Side-chain substitutions in an antibody Fv modelled against a ferredoxin domain

The surface covered by this antibody Fv was largely helical, a mixture of charged, aromatic and aliphatic side chains on a (2Fe-2S) ferredoxin domain-containing protein from unclassified Candidatus Gracilibacteria. All structures and outcomes described here were computed, and none was checked by experiment.

Target sequence: MKIKICTGKTCKSRFSEYIRQRLENDKIKFDLKNLEIETTPCMGKCETGPNIYINKEIFTNQNPLKTSELILKKYKNENK

Starting Fv: VH: QVQLVESGGGLIQPGGSLRLSCAVSGFTVSSKEMTWVRQAPGKGLEWVSVITTSDQTQYADSVVGRFTISRDNSKNTLYLQMNSLRAEDTAVYYCASPPLNRGPFGALAYWGQGTLVTVSS VL: DIQMTQSPSTLSASVGDRVTITCRASQSILYDLAWYQQKPGKAPKLLIYDADDLESGVPSRFSGSGSGTEFTLTISSLQPDDFATYYCQQTTYNPTATFGQGTKVDIK

In silico complex, binder last:
């Protein structure tokens, strides 16, 4: 499962860095071996940020808690 | 070794102002989310304010509009400017941060000794 | 804002007892919970982070459990040094990080 976190200064999002670090912590805490976490430049969608992509599907208005809930649920479903 | 040292507390009349300082050693003050927590005499802990690594700030409803959290990276120091002080602001004020080996936010592993602010006529 | 409710407000126990303290969140916080110990005149000390991870240097008789809305701090065999007040804290930053009201543990 591949996660891309939008990290651009133009996003003005304070949670993009925290989302990345939260997901790295989730990966360690739950031993999520198939989780790949990357950053990506903002693609002009800062008004809906923080934005993430999960396998190319966009999710907007994220924060560390929302993103963690989402990826843990999707990871469990993909790795049955 | 990480050390946080608060100063600037004291006795002040209602409506007055104080600036608290938190001297940080062992890490760069801008590399971690920095938090103020207060405790009124005989009461529990109250989260007051945070400044993020991106200079975003949040405040408890009880202090918003009156308190300002900031930092000076050249002095490696966190501040809390407290204006329009009220009797209910009487507390020990702590600065605190997450540990070096985890992300920039989360549970508060490092605490100062606290500085007492007393707001009384 | 997320409200944190601890129970009990106070408890009395003997040395060697198993002690449990509970913390309830007004909404799900996943594992974003910390436990602190505070002795009179001292700063709080972090015991447990991320609900069940033991902080370095904390005795192994302390453990945390739970997720979502219900969390428990357990002291497996109470020691004289464990007389203190215990606080939970939600650490979601959505957008705050509020504390429970505290639980005072008296040793009899």
């Amino acid at each position: 499962m591949k996660i891309k976190i939008c990290t651009g200064k133009t996003c003005k999002s304070r949670f993009s860095e925290y989302i990345r670090q939260r997901l790295e912590n989730d990966k360690i805490k739950f031993d999520l071996k198939n989780l790949e976490i990357e950053t990506t430049p903002c693609m002009g969608k800062c008004e809906t940020g923080p934005n993430i992509y999960i396998n190319k599907e966009i999710f907007t208005n994220q924060n560390p808690l929302k993103t963690s809930e989402l990826i843990l649920k999707k990871y469990k479903n993909e790795n049955k | 070794q990480v050390q946080l040292v608060e100063s600037g507390g004291g006795l002040i009349q209602p409506g007055g102002s104080l600036r608290l300082s938190c001297a940080v050693s062992g890490f760069t003050v801008s590399s971690k989310e920095m938090t103020w927590v207060r405790q009124a005499p005989g009461k529990g802990l109250e989260w007051v304010s945070v400044i993020t690594t991106s200079d975003q700030t949040q405040y408890a409803d009880s202090v918003v509009g009156r308190f300002t959290i900031s930092r000076d990276n050249s002095k490696n120091t966190l501040y809390l400017q407290m204006n329009s002080l009220r009797a209910e602001d009487t507390a020990v004020y702590y600065c605190a941060s997450p540990p070096l080996n985890r992300g920039p936010f989360g549970a508060l592993a490092y605490w100062g000794q606290g500085t007492l602010v007393t707001v009384s006529s | 804002d997320i409200q944190m409710t601890q129970s009990p407000s106070t408890l009395s126990a003997s040395v060697g007892d198993r002690v449990t303290i509970t913390c309830r969140a007004s909404q799900s916080i996943l594992y974003d919970l910390a436990w602190y110990q505070q002795k009179p005149g001292k700063a709080p000390k972090l015991l447990i982070y991320d609900a069940d991870d033991l902080e370095s240097g904390v005795p192994s008789r302390f453990s945390g459990s739970g997720s979502g809305t219900e969390f428990t701090l357990t002291i497996s065999s109470l020691q004289p040094d464990d007389f203190a007040t215990y606080y939970c804290q939600q650490t979601t930053y959505n957008p705050t990080a509020t504390f429970g009201q505290g639980t005072k543990v008296d040793i009899k």

Numbering is sequential along each chain; binder residues are marked VH or VL, and unmarked residues belong to the target. Initially, VH CDR-H2 and CDR-H3 lay over Arg14, Glu17, Tyr18 and Gln21. VL Tyr31 hydrogen-bonded to Arg22, Asn25 and Asp26 and rested against Lys29 and Phe30, while nearby VL aspartates paired with Arg22 and Lys29. This Fv served as the current lead until a design outperformed it.

The first design combined VH Thr52Ser, VH Phe105Trp and VL Ser28Leu, and predicted binding was essentially unchanged. The serine added a hydrogen bond to Tyr18, the tryptophan met Tyr18 as the phenylalanine had, and VL position 28 remained peripheral. None was carried forward.

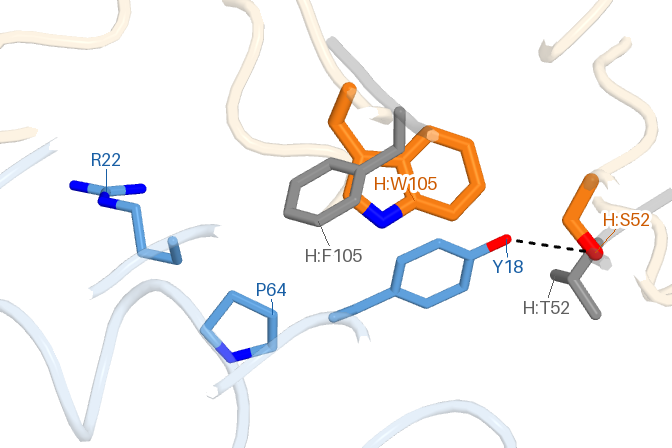
VH Phe105Trp and Thr52Ser near Tyr18, with old side chains in gray, new ones in orange and target residues in blue. In every panel, a dashed line is a polar contact in that particular model; the text follows the consensus of the predictions, so the two can differ.

VH Pro104Ser and Phe105Leu with VL Asp53Glu and Thr92Pro were predicted to be harmless, but were not retained. Both VH positions left Tyr18, and VL position 92 left Leu65, perhaps offset by new contacts with Phe15 and Pro64 elsewhere. VL Glu53 preserved the salt bridge to Lys29, suggesting that either acid could serve.

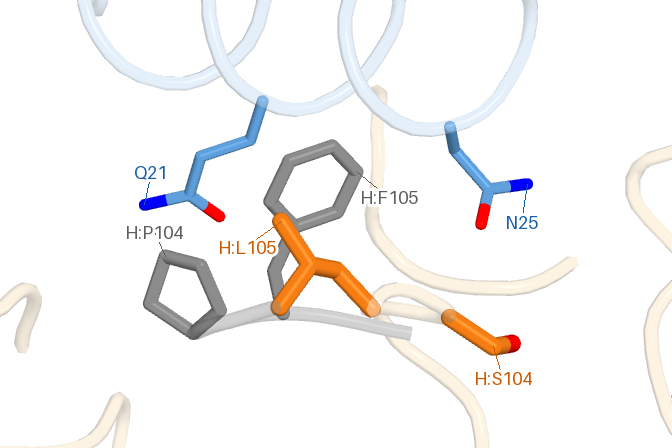
VH Phe105Leu and Pro104Ser near Gln21 and Asn25, with the old binder overlaid on the new pose.

With VH Thr52Lys, VL Tyr31Gln and VL Asp50Ser, the Fv was far less likely to bind, by the model. No reliable placement emerged. The substitutions removed the ring spanning Arg22 to Phe30 and an acid bonded to Asn25, and put a positive charge near Arg14; any of these could have contributed.

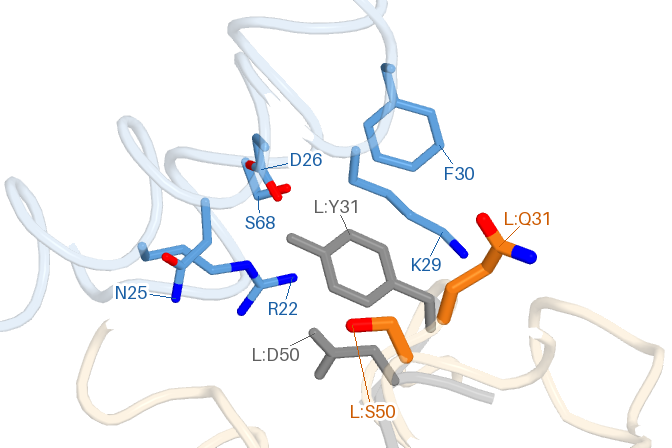
VL Tyr31Gln and Asp50Ser with Arg22, Asn25, Asp26, Lys29 and Phe30.

VH Gln58Phe, Pro98Val, Pro99Leu and Leu100Gly came out ahead in the prediction, and this design became the current lead. VH position 58 exchanged Arg14 for Phe15, a natural partner for an aromatic ring. The other three positions made no lasting target contact, though they may have reshaped CDR-H3. At Tyr18, VH Glu33 gained a hydrogen bond as VH Thr52 and Phe105 withdrew, and VL Tyr93 reached Pro64.

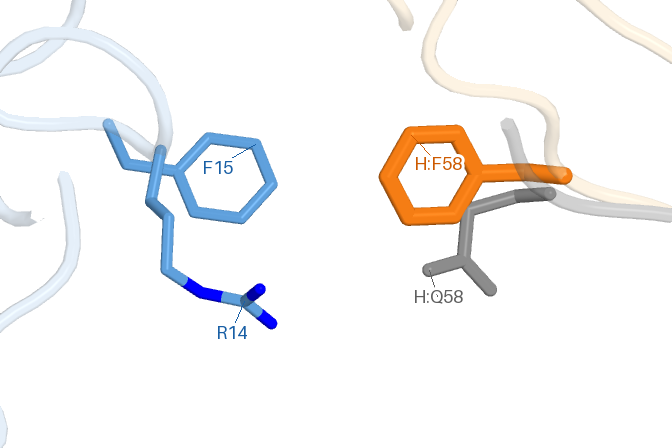
VH Gln58Phe with Arg14 and Phe15.

Predicted binding was sharply reduced by VH Phe58Tyr and Asn101Val with VL Tyr31Met and Tyr93Val. The model could not settle on a complex. Methionine could not reproduce the hydrogen bonds of VL Tyr31, and valine was probably too short to replace the VL Tyr93 ring against Phe15, Asn63 and Pro64.

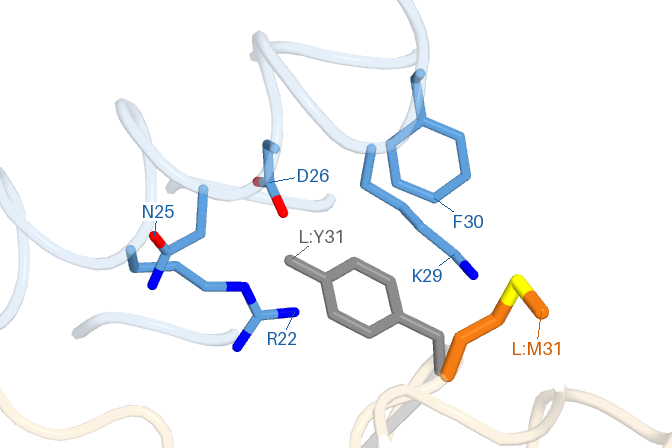
VL Tyr31Met with Arg22, Asn25, Asp26, Lys29 and Phe30.

VH Asn101Val with VL Ser28Asp, Asp50Pro and Tyr93Phe was predicted to be very harmful, and again the binding geometry was uncertain. Proline lacked the carboxylate with which VL Asp50 could bond to Asn25, and the new aspartate may have been repelled by Glu69. The cost of losing only the hydroxyl of VL Tyr93 could not be separated from these.

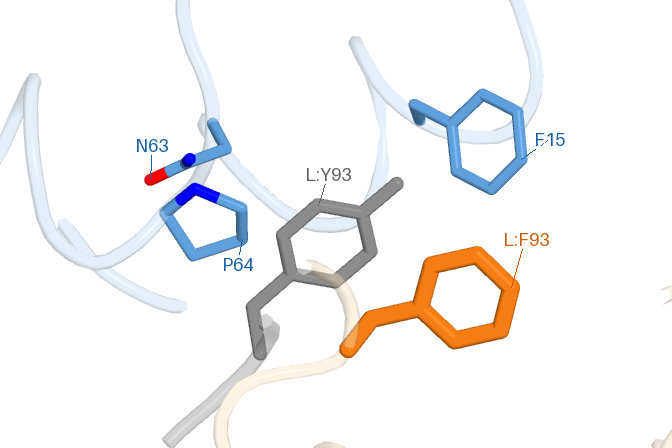
VL Tyr93Phe with Phe15, Asn63 and Pro64.

A design carrying VH Gly103Ser and VL Asp50Gly, Asp53Trp and Tyr93Arg fell far behind in the prediction. The Fv shifted on the target. VL Gly50 lost the bond to Asn25, and VL Trp53 offered only surface contact in place of a salt bridge to Lys29. VL Arg93 turned from Phe15, Asn63 and Pro64 toward Tyr18 and Gln21, which apparently did not compensate.

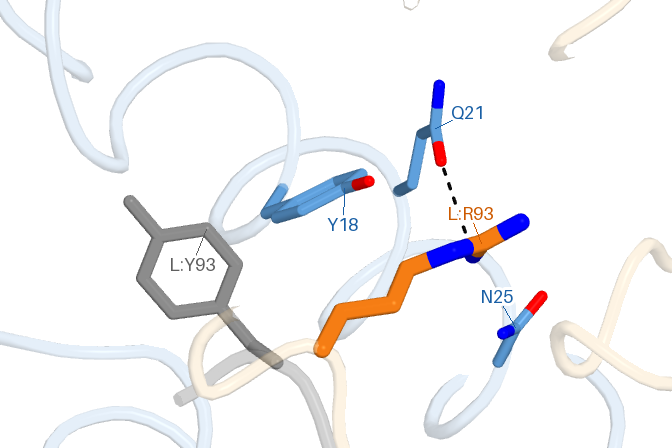
VL Tyr93Arg with Tyr18, Gln21 and Asn25, with the old binder overlaid on the new pose.

After VH Gly100Phe and Pro104Ala with VL Tyr31His and Asp32Phe, the Fv was predicted to bind more weakly. The histidine kept hydrogen bonds to Arg22 and Asp26 but not Asn25, and the alanine left Tyr18. VL Phe32 spread across Arg22, Pro64, Leu65 and Ser68 at the expense of a salt bridge, although VL Asp50 took over the pairing with Arg22.

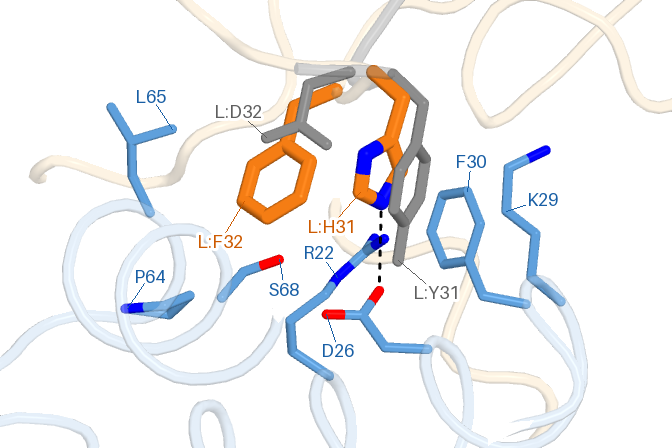
VL Tyr31His and Asp32Phe with Arg22, Asp26, Lys29, Phe30, Pro64 and Leu65.

VH Thr52Asp and Ser54Ala with VL Glu55Gln improved predicted binding, and all three passed into the current lead. Where threonine had only grazed Tyr18, VH Asp52 hydrogen-bonded to it, in place of VH Glu33, and formed a salt bridge with Arg14. VH Ala54 also settled against Arg14, while VL Tyr93 gained a hydrogen bond to Asn63 and contact with Leu65. VL position 55 stayed clear of the target. The new charge pair was a plausible, though not isolated, source of the gain.

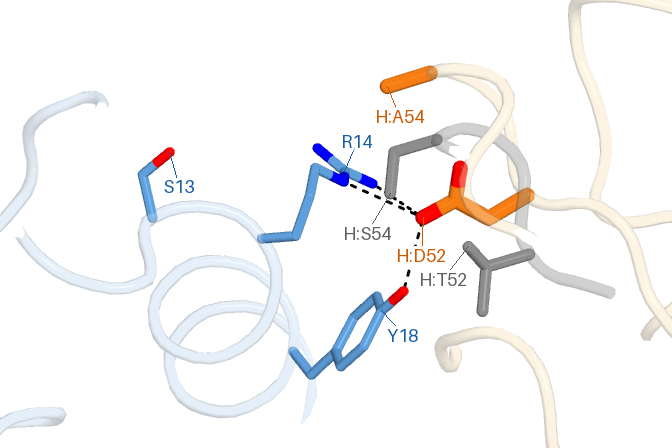
VH Thr52Asp and Ser54Ala with Ser13, Arg14 and Tyr18.

VH Asn101Tyr, VH Arg102Pro and VL Leu30Val came out behind in the prediction. The tyrosine bonded to Asn25 as VH position 102 moved from Asn25 to Gln21. However, the shorter valine kept Leu65 and Glu69 without reaching Ser68, VH Phe58 lost Phe15, and VL Tyr93 lost Leu65, suggesting a looser nonpolar fit.

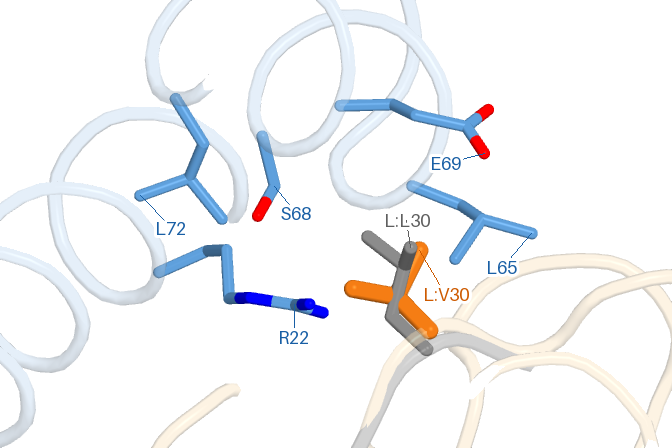
VL Leu30Val with Leu65, Ser68 and Glu69.

The combination of VH Arg102Ile, VH Gly103Asp and VL Asp53Gly was less likely to bind, by the model. VH Asp103 added a salt bridge to Arg14 and contact with Tyr18 while keeping the backbone bond to Gln21. Losing the VL Asp53 salt bridge to Lys29 and the VH Arg102 contact with Asn25 may have outweighed this.

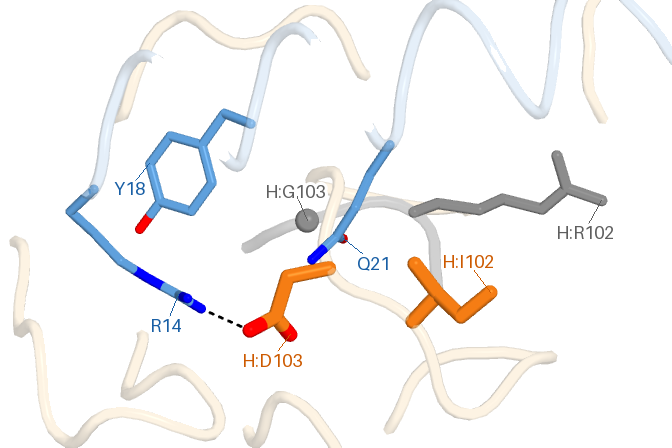
VH Arg102Ile and Gly103Asp with Arg14, Tyr18 and Gln21, with the old binder overlaid on the new pose.

VH Pro104Ala with VL Tyr31His, Asp32Phe and Thr92Ser greatly reduced predicted binding. Three of these had appeared together in an earlier lead, but this time no dependable complex was obtained. Both designs altered the two VL residues holding Arg22, a possible shared weakness, though the contacts did not explain the larger drop here.

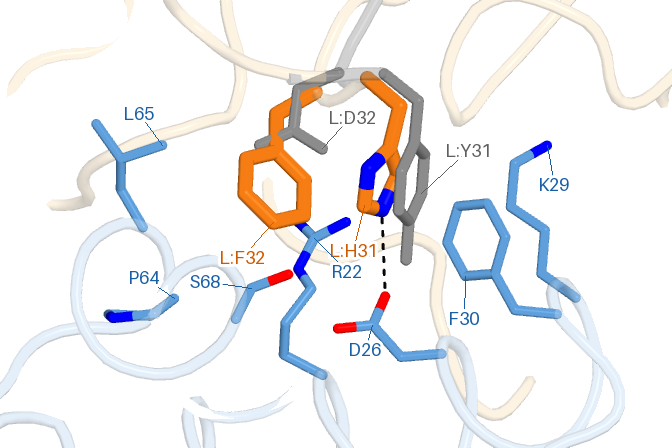
VL Tyr31His and Asp32Phe with Arg22, Asp26, Lys29 and Phe30.

VH Phe58Tyr, Gly103Tyr and Pro104Asp were together predicted to be harmful. VH position 58 lost Phe15 and Tyr18, VH Tyr103 leaned on Gln21 without the former backbone bond, and VH Asp104 left Tyr18, a ring probably better matched by proline. The VH Asp52 salt bridge to Arg14 and the VL Tyr93 bond to Asn63 also disappeared.

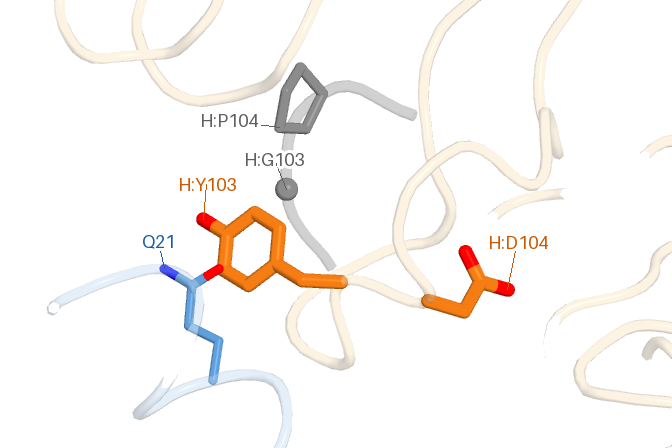
VH Gly103Tyr and Pro104Asp near Gln21, with the old binder overlaid on the new pose.

With VH Gln56Tyr, Arg102Glu and Gly103Ile plus VL Tyr93Arg, the Fv was predicted to bind much more weakly. Its position on the target was unresolved. Arginine was probably a poor replacement for the ring lying along Asn63, Pro64 and Leu65, and isoleucine may have constrained the loop where glycine had bonded to Gln21.

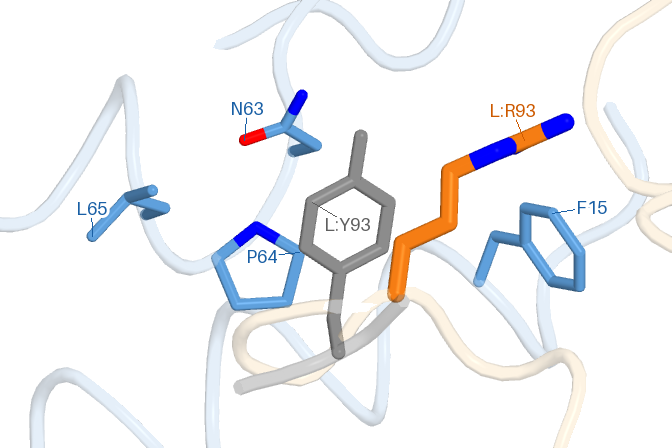
VL Tyr93Arg with Phe15, Asn63, Pro64 and Leu65.

VH Asp52Tyr with VL Ile29Leu and Tyr31Leu finished far behind in the prediction, without a credible docked arrangement. Tyrosine could not form the salt bridge to Arg14, nor leucine the hydrogen bonds to Arg22, Asn25 and Asp26. Polar anchors were thus removed from both chains at once.

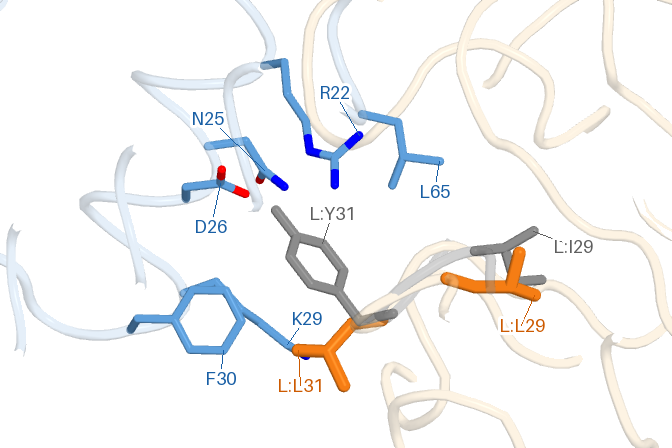
VL Tyr31Leu and Ile29Leu with Arg22, Asn25, Asp26 and Leu65.

Predicted binding was reduced by VH Pro104Ala with VL Thr92Phe and Tyr93Leu. The alanine kept Tyr18 and made a backbone bond to Gln21, and VL Phe92 reached Pro64 and Leu65. VL Leu93, however, disengaged from the target, so placing a ring one position earlier apparently did not replace the tyrosine and its bond to Asn63.

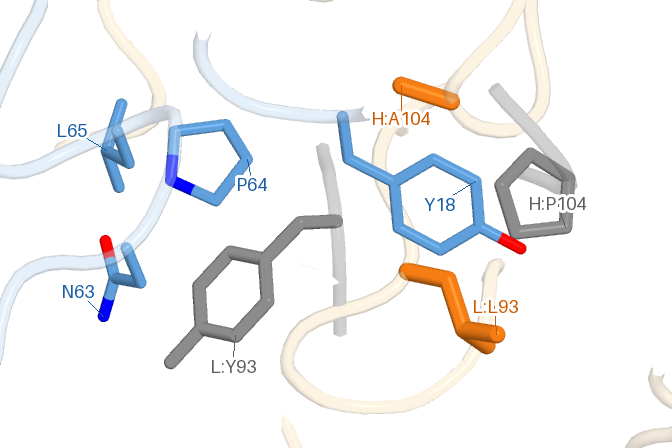
VL Tyr93Leu and VH Pro104Ala with Tyr18, Asn63, Pro64 and Leu65.

VH Asp52Tyr with VL Tyr31Gln and Asp50Tyr left the Fv far less likely to bind, by the model. No trustworthy placement was found. The acids facing Arg14 and Lys29 had become bulky neutral rings, and glutamine, although able to hydrogen-bond, presumably lacked the broad face that VL Tyr31 presented to Lys29 and Phe30.

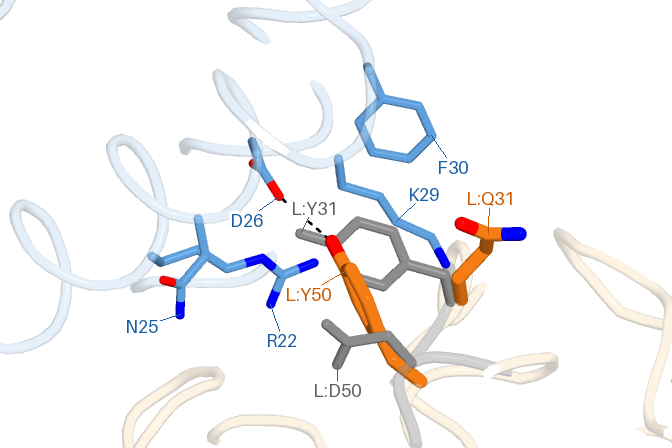
VL Tyr31Gln and Asp50Tyr with Arg22, Asn25, Asp26, Lys29 and Phe30.

The best design overall carried VH Thr52Asp, Ser54Ala, Gln58Phe, Pro98Val, Pro99Leu and Leu100Gly, together with VL Glu55Gln. It came out far ahead of the starting Fv in the prediction, with moderate confidence in the modelled interface.

Final Fv: VH: QVQLVESGGGLIQPGGSLRLSCAVSGFTVSSKEMTWVRQAPGKGLEWVSVIDTADQTFYADSVVGRFTISRDNSKNTLYLQMNSLRAEDTAVYYCASVLGNRGPFGALAYWGQGTLVTVSS VL: DIQMTQSPSTLSASVGDRVTITCRASQSILYDLAWYQQKPGKAPKLLIYDADDLQSGVPSRFSGSGSGTEFTLTISSLQPDDFATYYCQQTTYNPTATFGQGTKVDIK

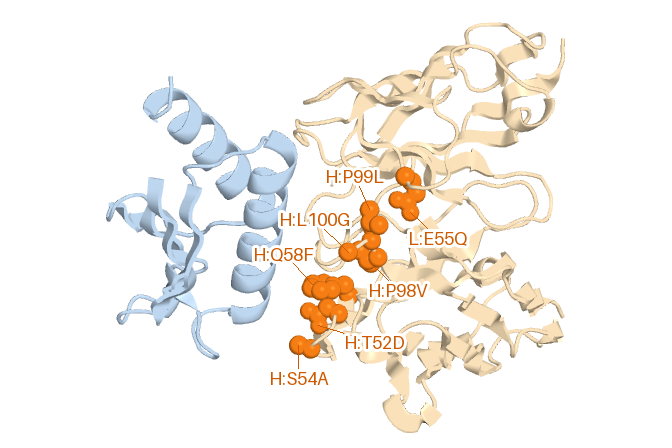
The whole final complex, with the target in pale blue, the binder in pale orange and side chains that differ from the start as orange spheres.

Because substitutions always came in groups, individual preferences remained inferences. The predictions favored acids facing the target's basic residues: VH Asp52 at Arg14, VL Asp32 at Arg22, and VL Asp50, Asp52 and Asp53 around Lys29, with glutamate tolerated at VL position 53. They favored tyrosine at VL position 31, bridging Arg22, Asn25, Asp26, Lys29 and Phe30, and at VL position 93, along Asn63, Pro64 and Leu65. Nonpolar contact came from VH Phe58 on Phe15 and Tyr18, VH Ala54 on Arg14, VL Leu30 on Leu65 and, less strictly, VH Pro104 on Tyr18, while VH Arg102 and Gly103 were best left beside Asn25 and Gln21. They disfavored designs that replaced either VL tyrosine, neutralized the interface acids, put lysine or tyrosine at VH position 52, or enlarged VH Gly103, even when new contacts formed in exchange.